# Designing a minibinder against 4-hydroxy-tetrahydrodipicolinate synthase

The target was 4-hydroxy-tetrahydrodipicolinate synthase from Micromonospora, an enzyme of lysine biosynthesis. The site spanned several helices and adjoining loops, where aliphatic side chains and glycines lay among charged residues.

Target sequence: MTARPVANLISAVPTLFDTAGEVDLAATRAAYEQLAEQPLDGVFVAGTTGEFTTLSDTERLAVCATAAEAFGPQRTYWHVGHASTRQAERLTRAAVDRGAARFAALTPHYFPATESALLDYYETVVTAAAGVPVFGYLFAARTTTVVSPALLARLVDTGLAGVKLSGVASAELTGYLGALADRDVPVYSGADSEFVEVVGLGGAGVVSGVSSALPAPFLALRDALRGGDPTAVAAARDRSLQAVAATRQGNLAHLKAVLEVRGLPASGLRAPLDPISPADRRALEADIADLL

Starting binder sequence: MDKKEILKLLKKVKKFLKKYDEDVEFKQNSEDRYSFKGKDFSVEFMFTDEYDWANIQKDGQNYQIMMFPEYRKIFSKALFHRLKKVFK

This is the structural model for those sequences.
């Protein structure tokens, strides 16, 4: 019997675009196949890092199916969250038809959803998932919807298999874990700079955008956490924080520049964000030289 | 964590653990290391300039709590959350 703490690394993966700005499935597949060589615990597809708000439902389904082929269906979380319950339901049903084995659904974004609307939304997505596990995905800064710990427990009771909490510092995570203490569901944090603290609090691990481009420091930290040697954990943590800093907290343009350094095709952003400057690109390349 | 805070925390931990083993043995193993040992469990601590760390060993399982300086204020809370869950 191996006695070790839970420490899971899920990578939030990007979507690659061609020079015309269309989804480049071949380049995206190449990125996913390269990452799939790493022993990740899962991948989170077409979320924030995947630029999902800029993708059609058809594009989201194609990218997620591509990821499922590269990583296997059991490691692949299809993001099916949407701005409305109707759209989330339709996308979820279409993904079930495509063989999705795991889902995540962000709360409705843009309009601050009421408690009753949120309950209806997750009940609908869980029903549409037809027995496929659904993770709730909270990100108040990106949705304007604030979910209290008490409300989260009610959302889990609609049938959620787990949750991902983005934008919640480890100091705040204790309240959410307390509210879920009797529900025996995994709780992930999107704060990959706090992996050690998340695990210490009893969280299941992190969903990390940075690890989609720089997996090695995070895998080393995960393995050190599982091994339980505090000196090894401290050293691996320092390297993971270097990766977070080098990519400016997982800035999308920086992450895509790292993929180019790894030999993958260049990709612009659909998201309305600046490309990496030449000076920032040079700094990034210097900073990541021993993190690959 | 300063020494006064460490000793205060260790008194609270001892009080908690005595509920499960009246004869729990406390030992300072080095300047930075402390341990509690019961019949079927142990709890180890390390308090350094770089981090605060604990490991709870019970029923063949290890549960680790580790907080770097910017998170030290939540170490005690995280520790007791895990203790209550492990010894429930």
């Amino acid at each position: 019997m191996t006695a070790r703490p839970v420490a899971n690394l899920i990578s939030a993966v990007p979507t690659l675009f061609d020079t015309a700005g269309e989804v480049d499935l071949a380049a995206t597949r190449a990125a996913y196949e390269q990452l799939a060589e790493q022993p990740l615990d899962g991948v989170f597809v077409a979320g924030t890092t995947g630029e999902f708000t800029t993708l059609s439902d058809t594009e989201r389904l194609a990218v997620c199916a591509t990821a499922a082929e590269a990583f296997g269906p059991q490691r692949t979380y299809w993001h099916v969250g949407h701005a409305s319950t109707r759209q989330a339901e339709r996308l979820t049903r279409a993904a079930v038809d495509r063989g999705a084995a795991r889902f995540a659904a962000l709360t409705p974004h843009y309009f601050p959803a009421t408690e009753s609307a949120l309950l209806d939304y997750y009940e609908t997505v869980v029903t549409a998932a037809a027995g496929v596990p659904v993770f709730g995905y909270l990100f108040a800064a990106r949705t304007t919807t604030v979910v209290s710990p008490a409300l989260l427990a009610r959302l889990v009771d609609t049938g959620l298999a787990g949750v991902k909490l983005s934008g919640v510092a480890s100091a705040e995570l204790t309240g959410y874990l307390g509210a879920l203490a009797d529900r025996d569901v995994p709780v992930y944090s999107g704060a990959d700079s706090e992996f050690v603290e998340v695990v210490g609090l009893g969280g299941a691990g992190v969903v990390s955008g940075v690890s989609s481009a720089l997996p090695a420091p995070f895998l080393a930290l995960r393995d050190a956490l599982r091994g339980g040697d505090p000196t090894a954990v401290a050293a691996a943590r320092d390297r993971s924080l270097q990766a977070v800093a080098a990519t400016r907290q997982g800035n999308l343009a920086h992450l895509k520049a790292v993929l180019e350094v790894r030999g993958l095709p260049a990709s612009g952003l659909r998201a309305p964000l600046d490309p990496i400057s030449p000076a920032d690109r040079r700094a990034l390349e210097a900073d990541i030289a021993d993190l690959l | 964590m300063d020494k006064k805070e460490i000793l205060k925390l260790l008194k609270k931990v001892k009080k908690f653990l005595k509920k499960y083993d009246e004869d729990v043995e406390f030992k300072q193993n080095s300047e930075d290391r402390y341990s509690f040992k019961g019949k079927d469990f142990s709890v180890e601590f390390m308090f350094t300039d770089e981090y605060d760390w604990a490991n709870i060993q019970k029923d063949g399982q290890n549960y680790q709590i580790m907080m770097f300086p910017e998170y030290r204020k939540i170490f005690s809370k995280a520790l007791f959350h895990r203790l209550k869950k492990v010894f429930k």

All structures were computed, and each reported change in binding came from a model's assessment of the predicted interface, not from measurement. Each round modified the incumbent, the best design so far, and was compared with it. The binder had 88 residues, so higher residue numbers always denote the target.

## Round 1: W53F

The replacement W53F ranked lower than the starting design. Binder Trp53, on strand 4, rested against target Pro230, and phenylalanine kept that contact. Aromatic faces pair well with proline rings, and the broader indole may have covered this one better in the starting context.

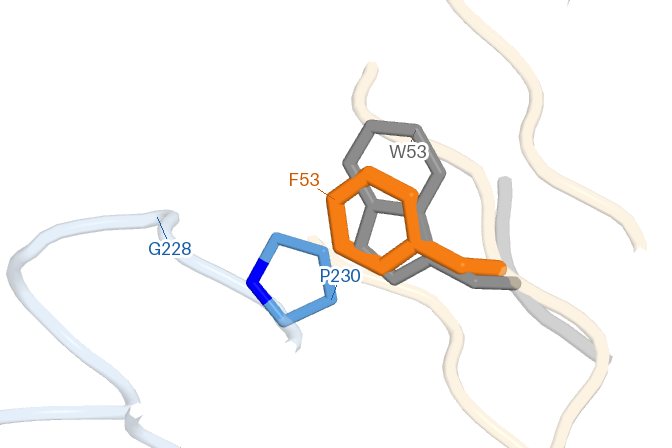
W53F beside target Gly228 and Pro230, with the old side chain gray, the new one orange and target residues blue. Here and below, any dashes link polar atoms that lie close in one sampled model; the text goes by what most predictions agree on, which may be fewer bonds.

## Round 2: Y51H

Y51H was predicted to be harmless, but brought no gain and was not kept. Binder Tyr51 reached from a loop to Pro230 and Ala234, whereas the smaller histidine only grazed Pro230. Elsewhere, binder Met67 gained contact with Gly200 and Met66 lost Ala234, so gains and losses may have offset each other.

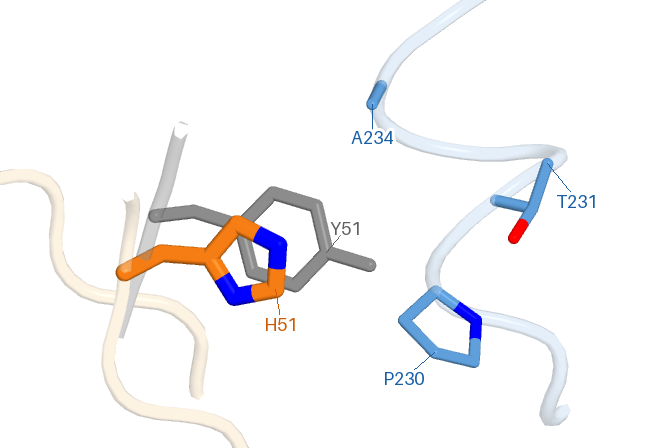
Y51H near target Pro230, Thr231 and Ala234.

## Round 3: E50R, F68L and R82K

Together, E50R, F68L and R82K scored far below the incumbent. Binder Glu50 had sat near the like-charged Asp238, Phe68 had covered Val196, Ala234 and Arg237, and Arg82 had hydrogen-bonded to the backbone of Val199 and Gly200. The variant could not be placed reliably on the target. Any relief of charge repulsion was apparently outweighed, but no single replacement could be blamed.

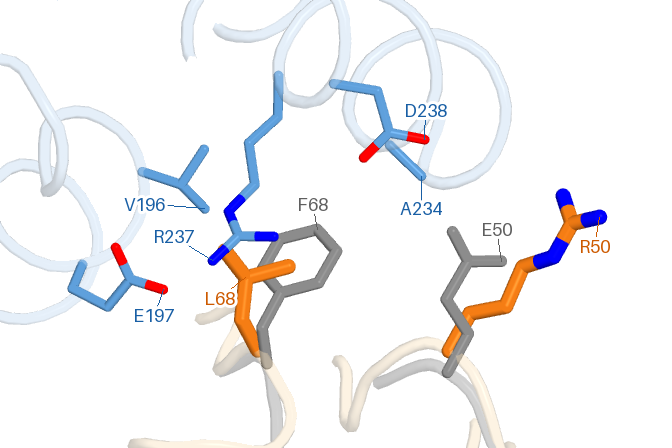
F68L and E50R, overlaid on the earlier pose, near target Val196, Ala234, Arg237 and Asp238.

## Round 4: W53V

W53V was computed to be strongly unfavorable. Valine still met Pro230, but binder Met66 lost Ala234. That loss had been tolerated in round 2, so the likelier cause was the exchange of a flat aromatic face for a short, branched side chain.

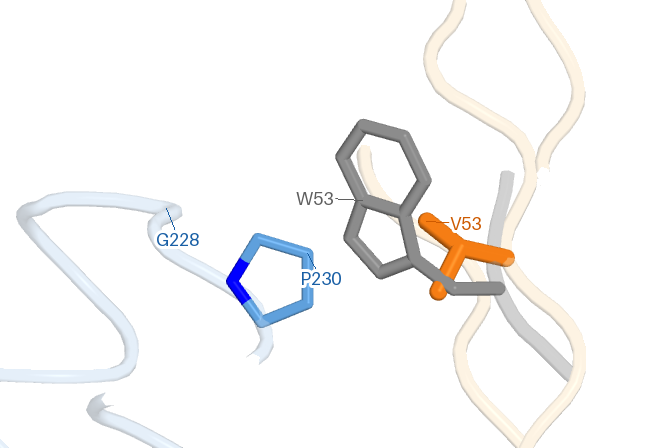
W53V beside target Gly228 and Pro230.

## Round 5: K85Q

K85Q ranked far higher and became the incumbent. Binder Lys85, on helix 2, had no steady partner, and glutamine only brushed target Met1 and Gly202. Along binder strand 5, however, Asn62 gained contact with Gly227, and Ile65 and Met67 with Gly200, while the loop residue Glu70 lost its salt bridge to Arg237. Removing the positive charge may have let the strand settle against these glycines, which leave backbone accessible.

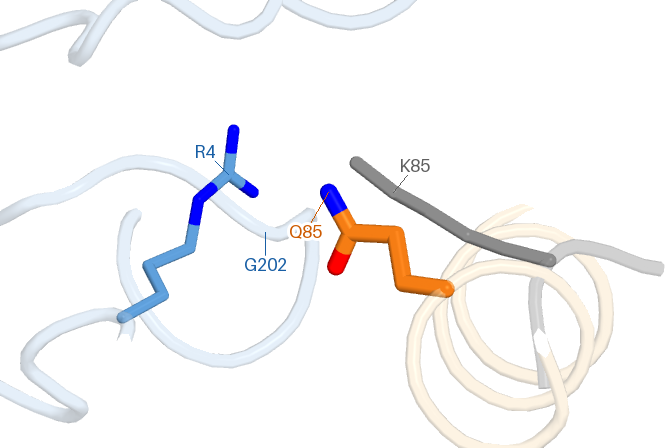
K85Q near target Arg4 and Gly202.

## Round 6: M67Y, R82K and Q85E

The combination of M67Y, R82K and Q85E was predicted to be very harmful. Binder Met67 had lain against Glu197, Gly200 and Leu201, Arg82 against Gly200 and Gly202, and Gln85 at the rim. No dependable binding arrangement emerged, so the effects of the rigid ring, lost guanidinium group and added negative charge remained unresolved.

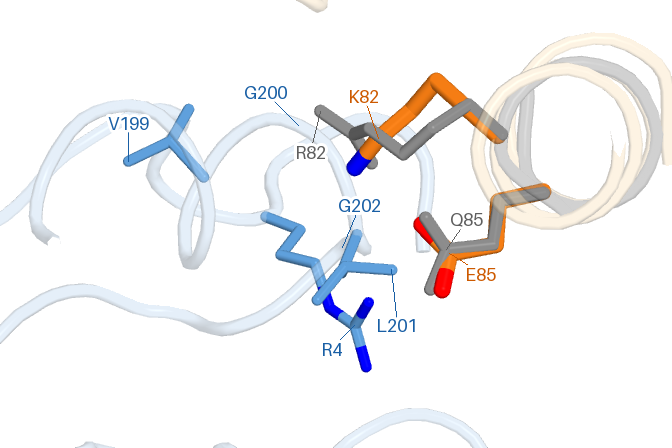
R82K and Q85E, overlaid on the earlier pose, near target Arg4, Gly200 and Gly202.

## Round 7: M46Y, N62Y and A78M

With M46Y, N62Y and A78M, the design ranked far lower. Binder Met46 had touched Pro230, Asn62 had met Gly227 and Gly228, and Ala78 had adjoined Leu201. All three replacements added bulk and may have crowded the interface, although the variant's placement was too uncertain to show this.

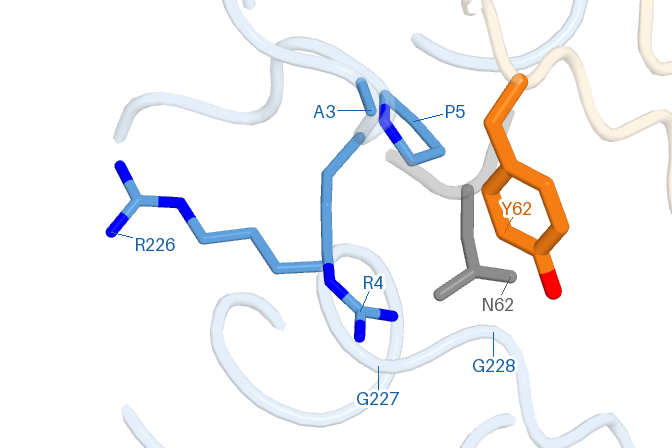
N62Y near target Arg4, Pro5, Gly227 and Gly228.

## Round 8: W53N, Q64S and Q85Y

W53N, Q64S and Q85Y jointly scored far below the incumbent. Binder Trp53 had covered Pro230, and Gln64 had hydrogen-bonded to the backbone of Ala224, Leu225 and Gly227. None of the new residues held a steady contact, and the binder shifted, losing contacts from Asn62, Met67 and Phe68 too. Small polar residues at positions 53 and 64 plausibly removed an anchor, though Tyr85 may also have contributed.

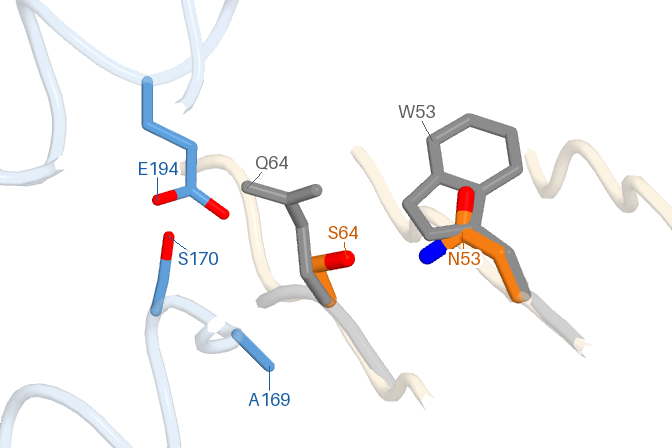
Q64S and W53N, with the old binder overlaid on the new pose, near target Ala169, Ser170 and Glu194.

## Round 9: Q64V, R72Q and H81F

The variant carrying Q64V, R72Q and H81F scored above the incumbent and replaced it. Binder Val64 gave up glutamine's hydrogen bonds and nestled against Leu225 and Gly228, while Trp53 and Asn62 gained hydrogen bonds to the backbone of Gly228 and Gly227, respectively. On helix 2, Phe81 pressed against Leu177 and Ala181, where histidine had only skimmed the surface. Position 72 had no steady contact before or after. Better nonpolar packing probably helped, but no replacement was tested alone.

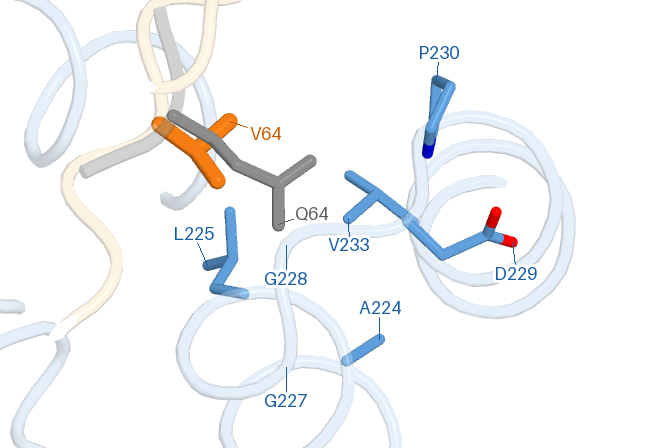
Q64V among target Ala224, Leu225, Gly227 and Gly228.

## Round 10: R33K, M67F and R82Q

R33K, M67F and R82Q were computed to be neutral as a set and were not kept. Binder position 33 stayed out of the interface. Phe67 added contact with Glu197, and the Gln82 amide hydrogen-bonded to the backbone of Val199 and Gly200. Binder Ile65 lost Gly200 and Phe68 lost Ala234, perhaps cancelling those gains.

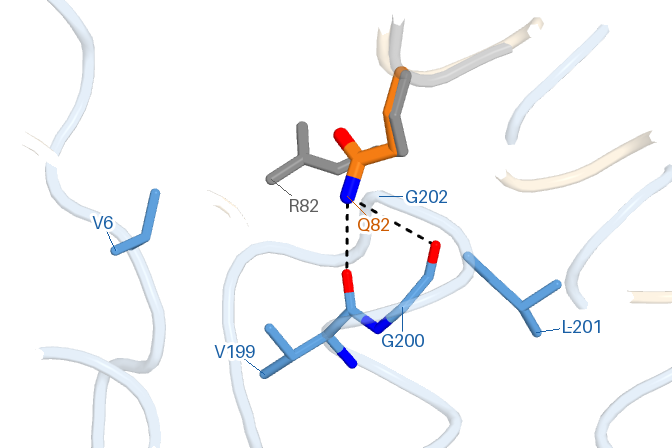
R82Q beside target Val199, Gly200 and Gly202.

## Round 11: A78S

A78S ranked about level with the incumbent, which stayed. Serine on binder helix 2 met Leu201 as alanine had, suggesting that a small side chain sufficed even with a hydroxyl group.

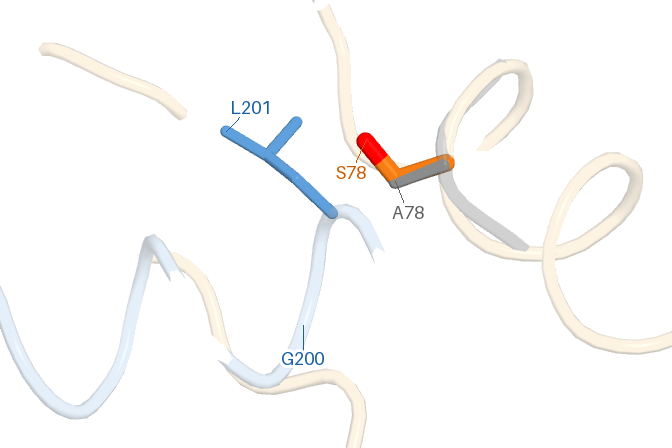
A78S beside target Gly200 and Leu201.

## Round 12: Q61W

Q61W was predicted to be harmless and was not adopted. Binder Gln61, on strand 5, had lightly touched the target's N-terminal loop, and tryptophan lay more fully against target Pro5 and Val6. The contacts did not explain why this extra packing earned nothing.

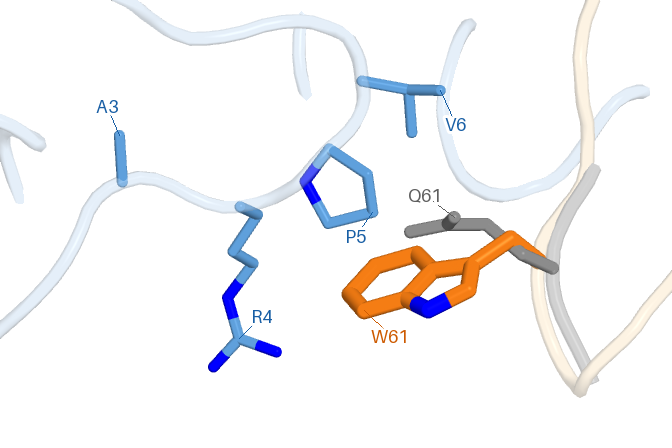
Q61W along target Ala3, Arg4, Pro5 and Val6.

## Round 13: V64A, I74T and F81L

V64A, I74T and F81L together ranked lower. Binder Ala64 barely reached the target, Leu81 traded Leu177 and Ala181 for a glancing contact with Leu201, and Thr74 remained as marginal as isoleucine. The hydrogen bonds gained in round 9 also disappeared. The smaller side chains probably left both nonpolar patches underfilled.

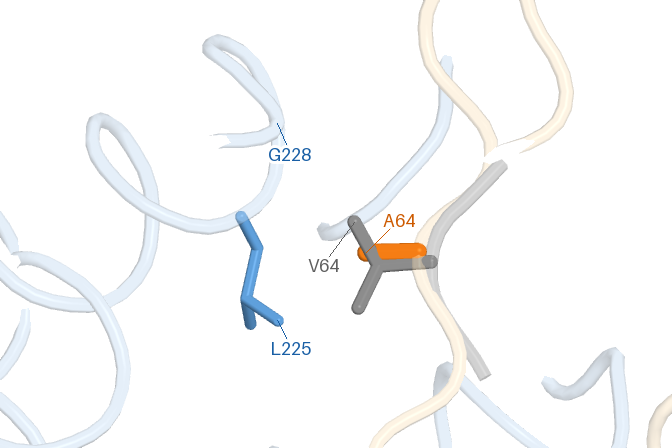
V64A beside target Leu225 and Gly228.

## Round 14: Y51I, F68L and F81M

The set Y51I, F68L and F81M was computed to be unfavorable. Binder Ile51 lost Pro230, Leu68 kept Arg237 but lost Ala234, and Met81 met Thr174 and Leu177 but not Ala181. Each replacement removed an aromatic ring, suggesting that hydrophobicity alone could not substitute for shape and reach.

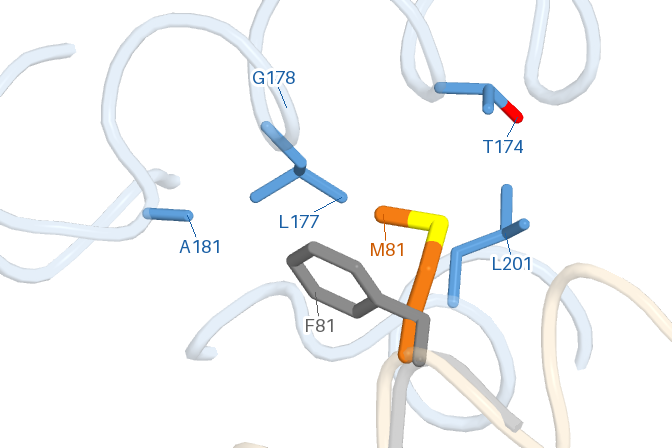
F81M near target Thr174, Leu177 and Ala181.

## Round 15: D49P, M67F and Y71K

D49P, M67F and Y71K scored about even with the incumbent and were set aside. Binder Pro49 made no steady contact, and Phe67 again added Glu197. In a binder loop, Tyr71 had touched Ser170 and Glu197 and hydrogen-bonded to Glu194. Lysine instead formed a salt bridge with Glu194 and a hydrogen bond with Ser170, apparently a comparable match for this acidic patch.

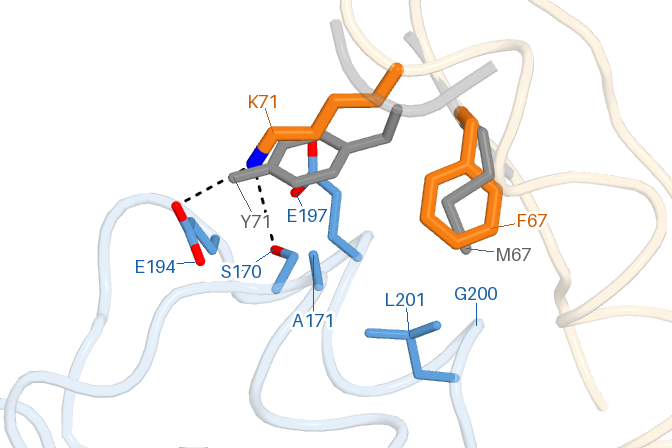
M67F and Y71K near target Ser170, Glu194, Glu197 and Leu201.

## Round 16: I65L, F68L and F81L

Combining I65L, F68L and F81L was predicted to be strongly harmful. Binder Leu65 retained Gly200, but Leu68 lost Ala234 and Leu81 made only faint contacts. Binder Trp53 and Tyr71 lost their hydrogen bonds, and Met67 left Gly200. Loosened packing seemed to spread beyond the replaced positions.

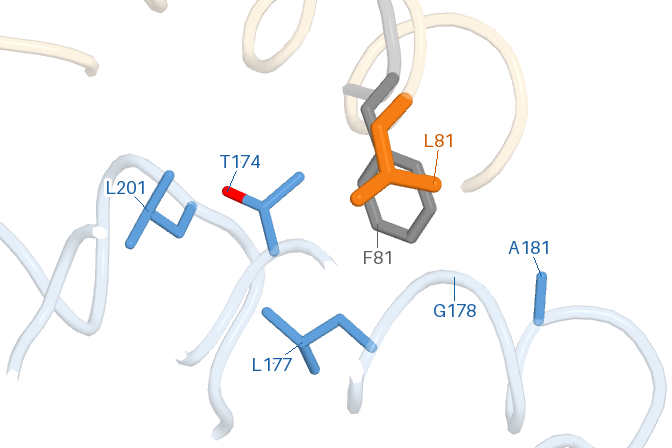
F81L near target Thr174, Leu177, Ala181 and Leu201.

## Round 17: W53F

W53F, made this time in the round 9 design, ranked about the same and was not kept. Phenylalanine preserved the Pro230 contact but not the hydrogen bond to Gly228. The contrast with round 1 suggested that the surrounding interface now depended less on the indole.

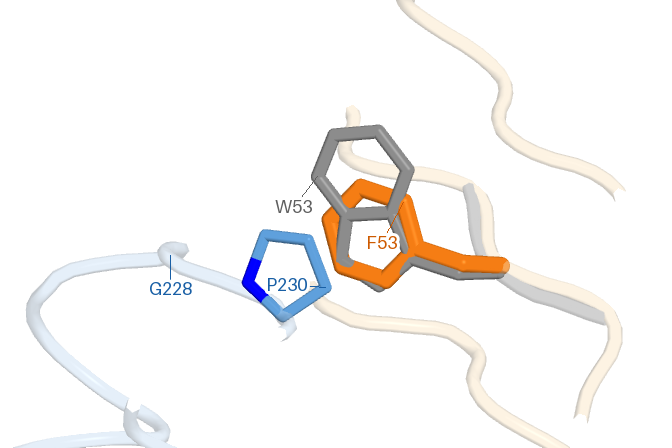
W53F beside target Gly228 and Pro230.

## What the target wanted from a binder

The best design came from round 9 and carried Q64V, R72Q, H81F and K85Q. It ranked far higher than the start, with a confidently predicted interface.

Final binder sequence: MDKKEILKLLKKVKKFLKKYDEDVEFKQNSEDRYSFKGKDFSVEFMFTDEYDWANIQKDGQNYVIMMFPEYQKIFSKALFFRLKQVFK

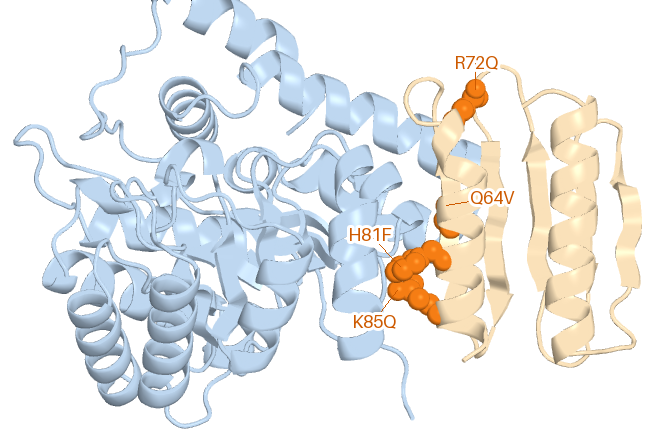
The final complex, with the target pale blue, the binder pale orange and side chains that differ from the start as orange spheres.

The predictions favored a largely nonpolar binder face, with strand 5 close to the target's glycines. An aromatic residue at position 53 covered Pro230, Asn62 hydrogen-bonded to backbone, Val64 met Leu225, and Met66 spanned Val196, Pro230, Val233 and Ala234. Phenylalanine was preferred at position 68, against Ala234 and Arg237, and at 81, against Leu177 and Ala181, although the evidence for positions 64, 68 and 81 came from combined replacements. Neutral glutamine in place of lysine at 85 was the only gain isolated by a single replacement.

The predictions tolerated serine at 78 and, within combinations, phenylalanine at 67, lysine at 71 and glutamine at 82. They disfavored valine at 53, along with combinations that shrank Val64, removed the rings at 68 or 81, or added bulk at 46, 62 and 78 together.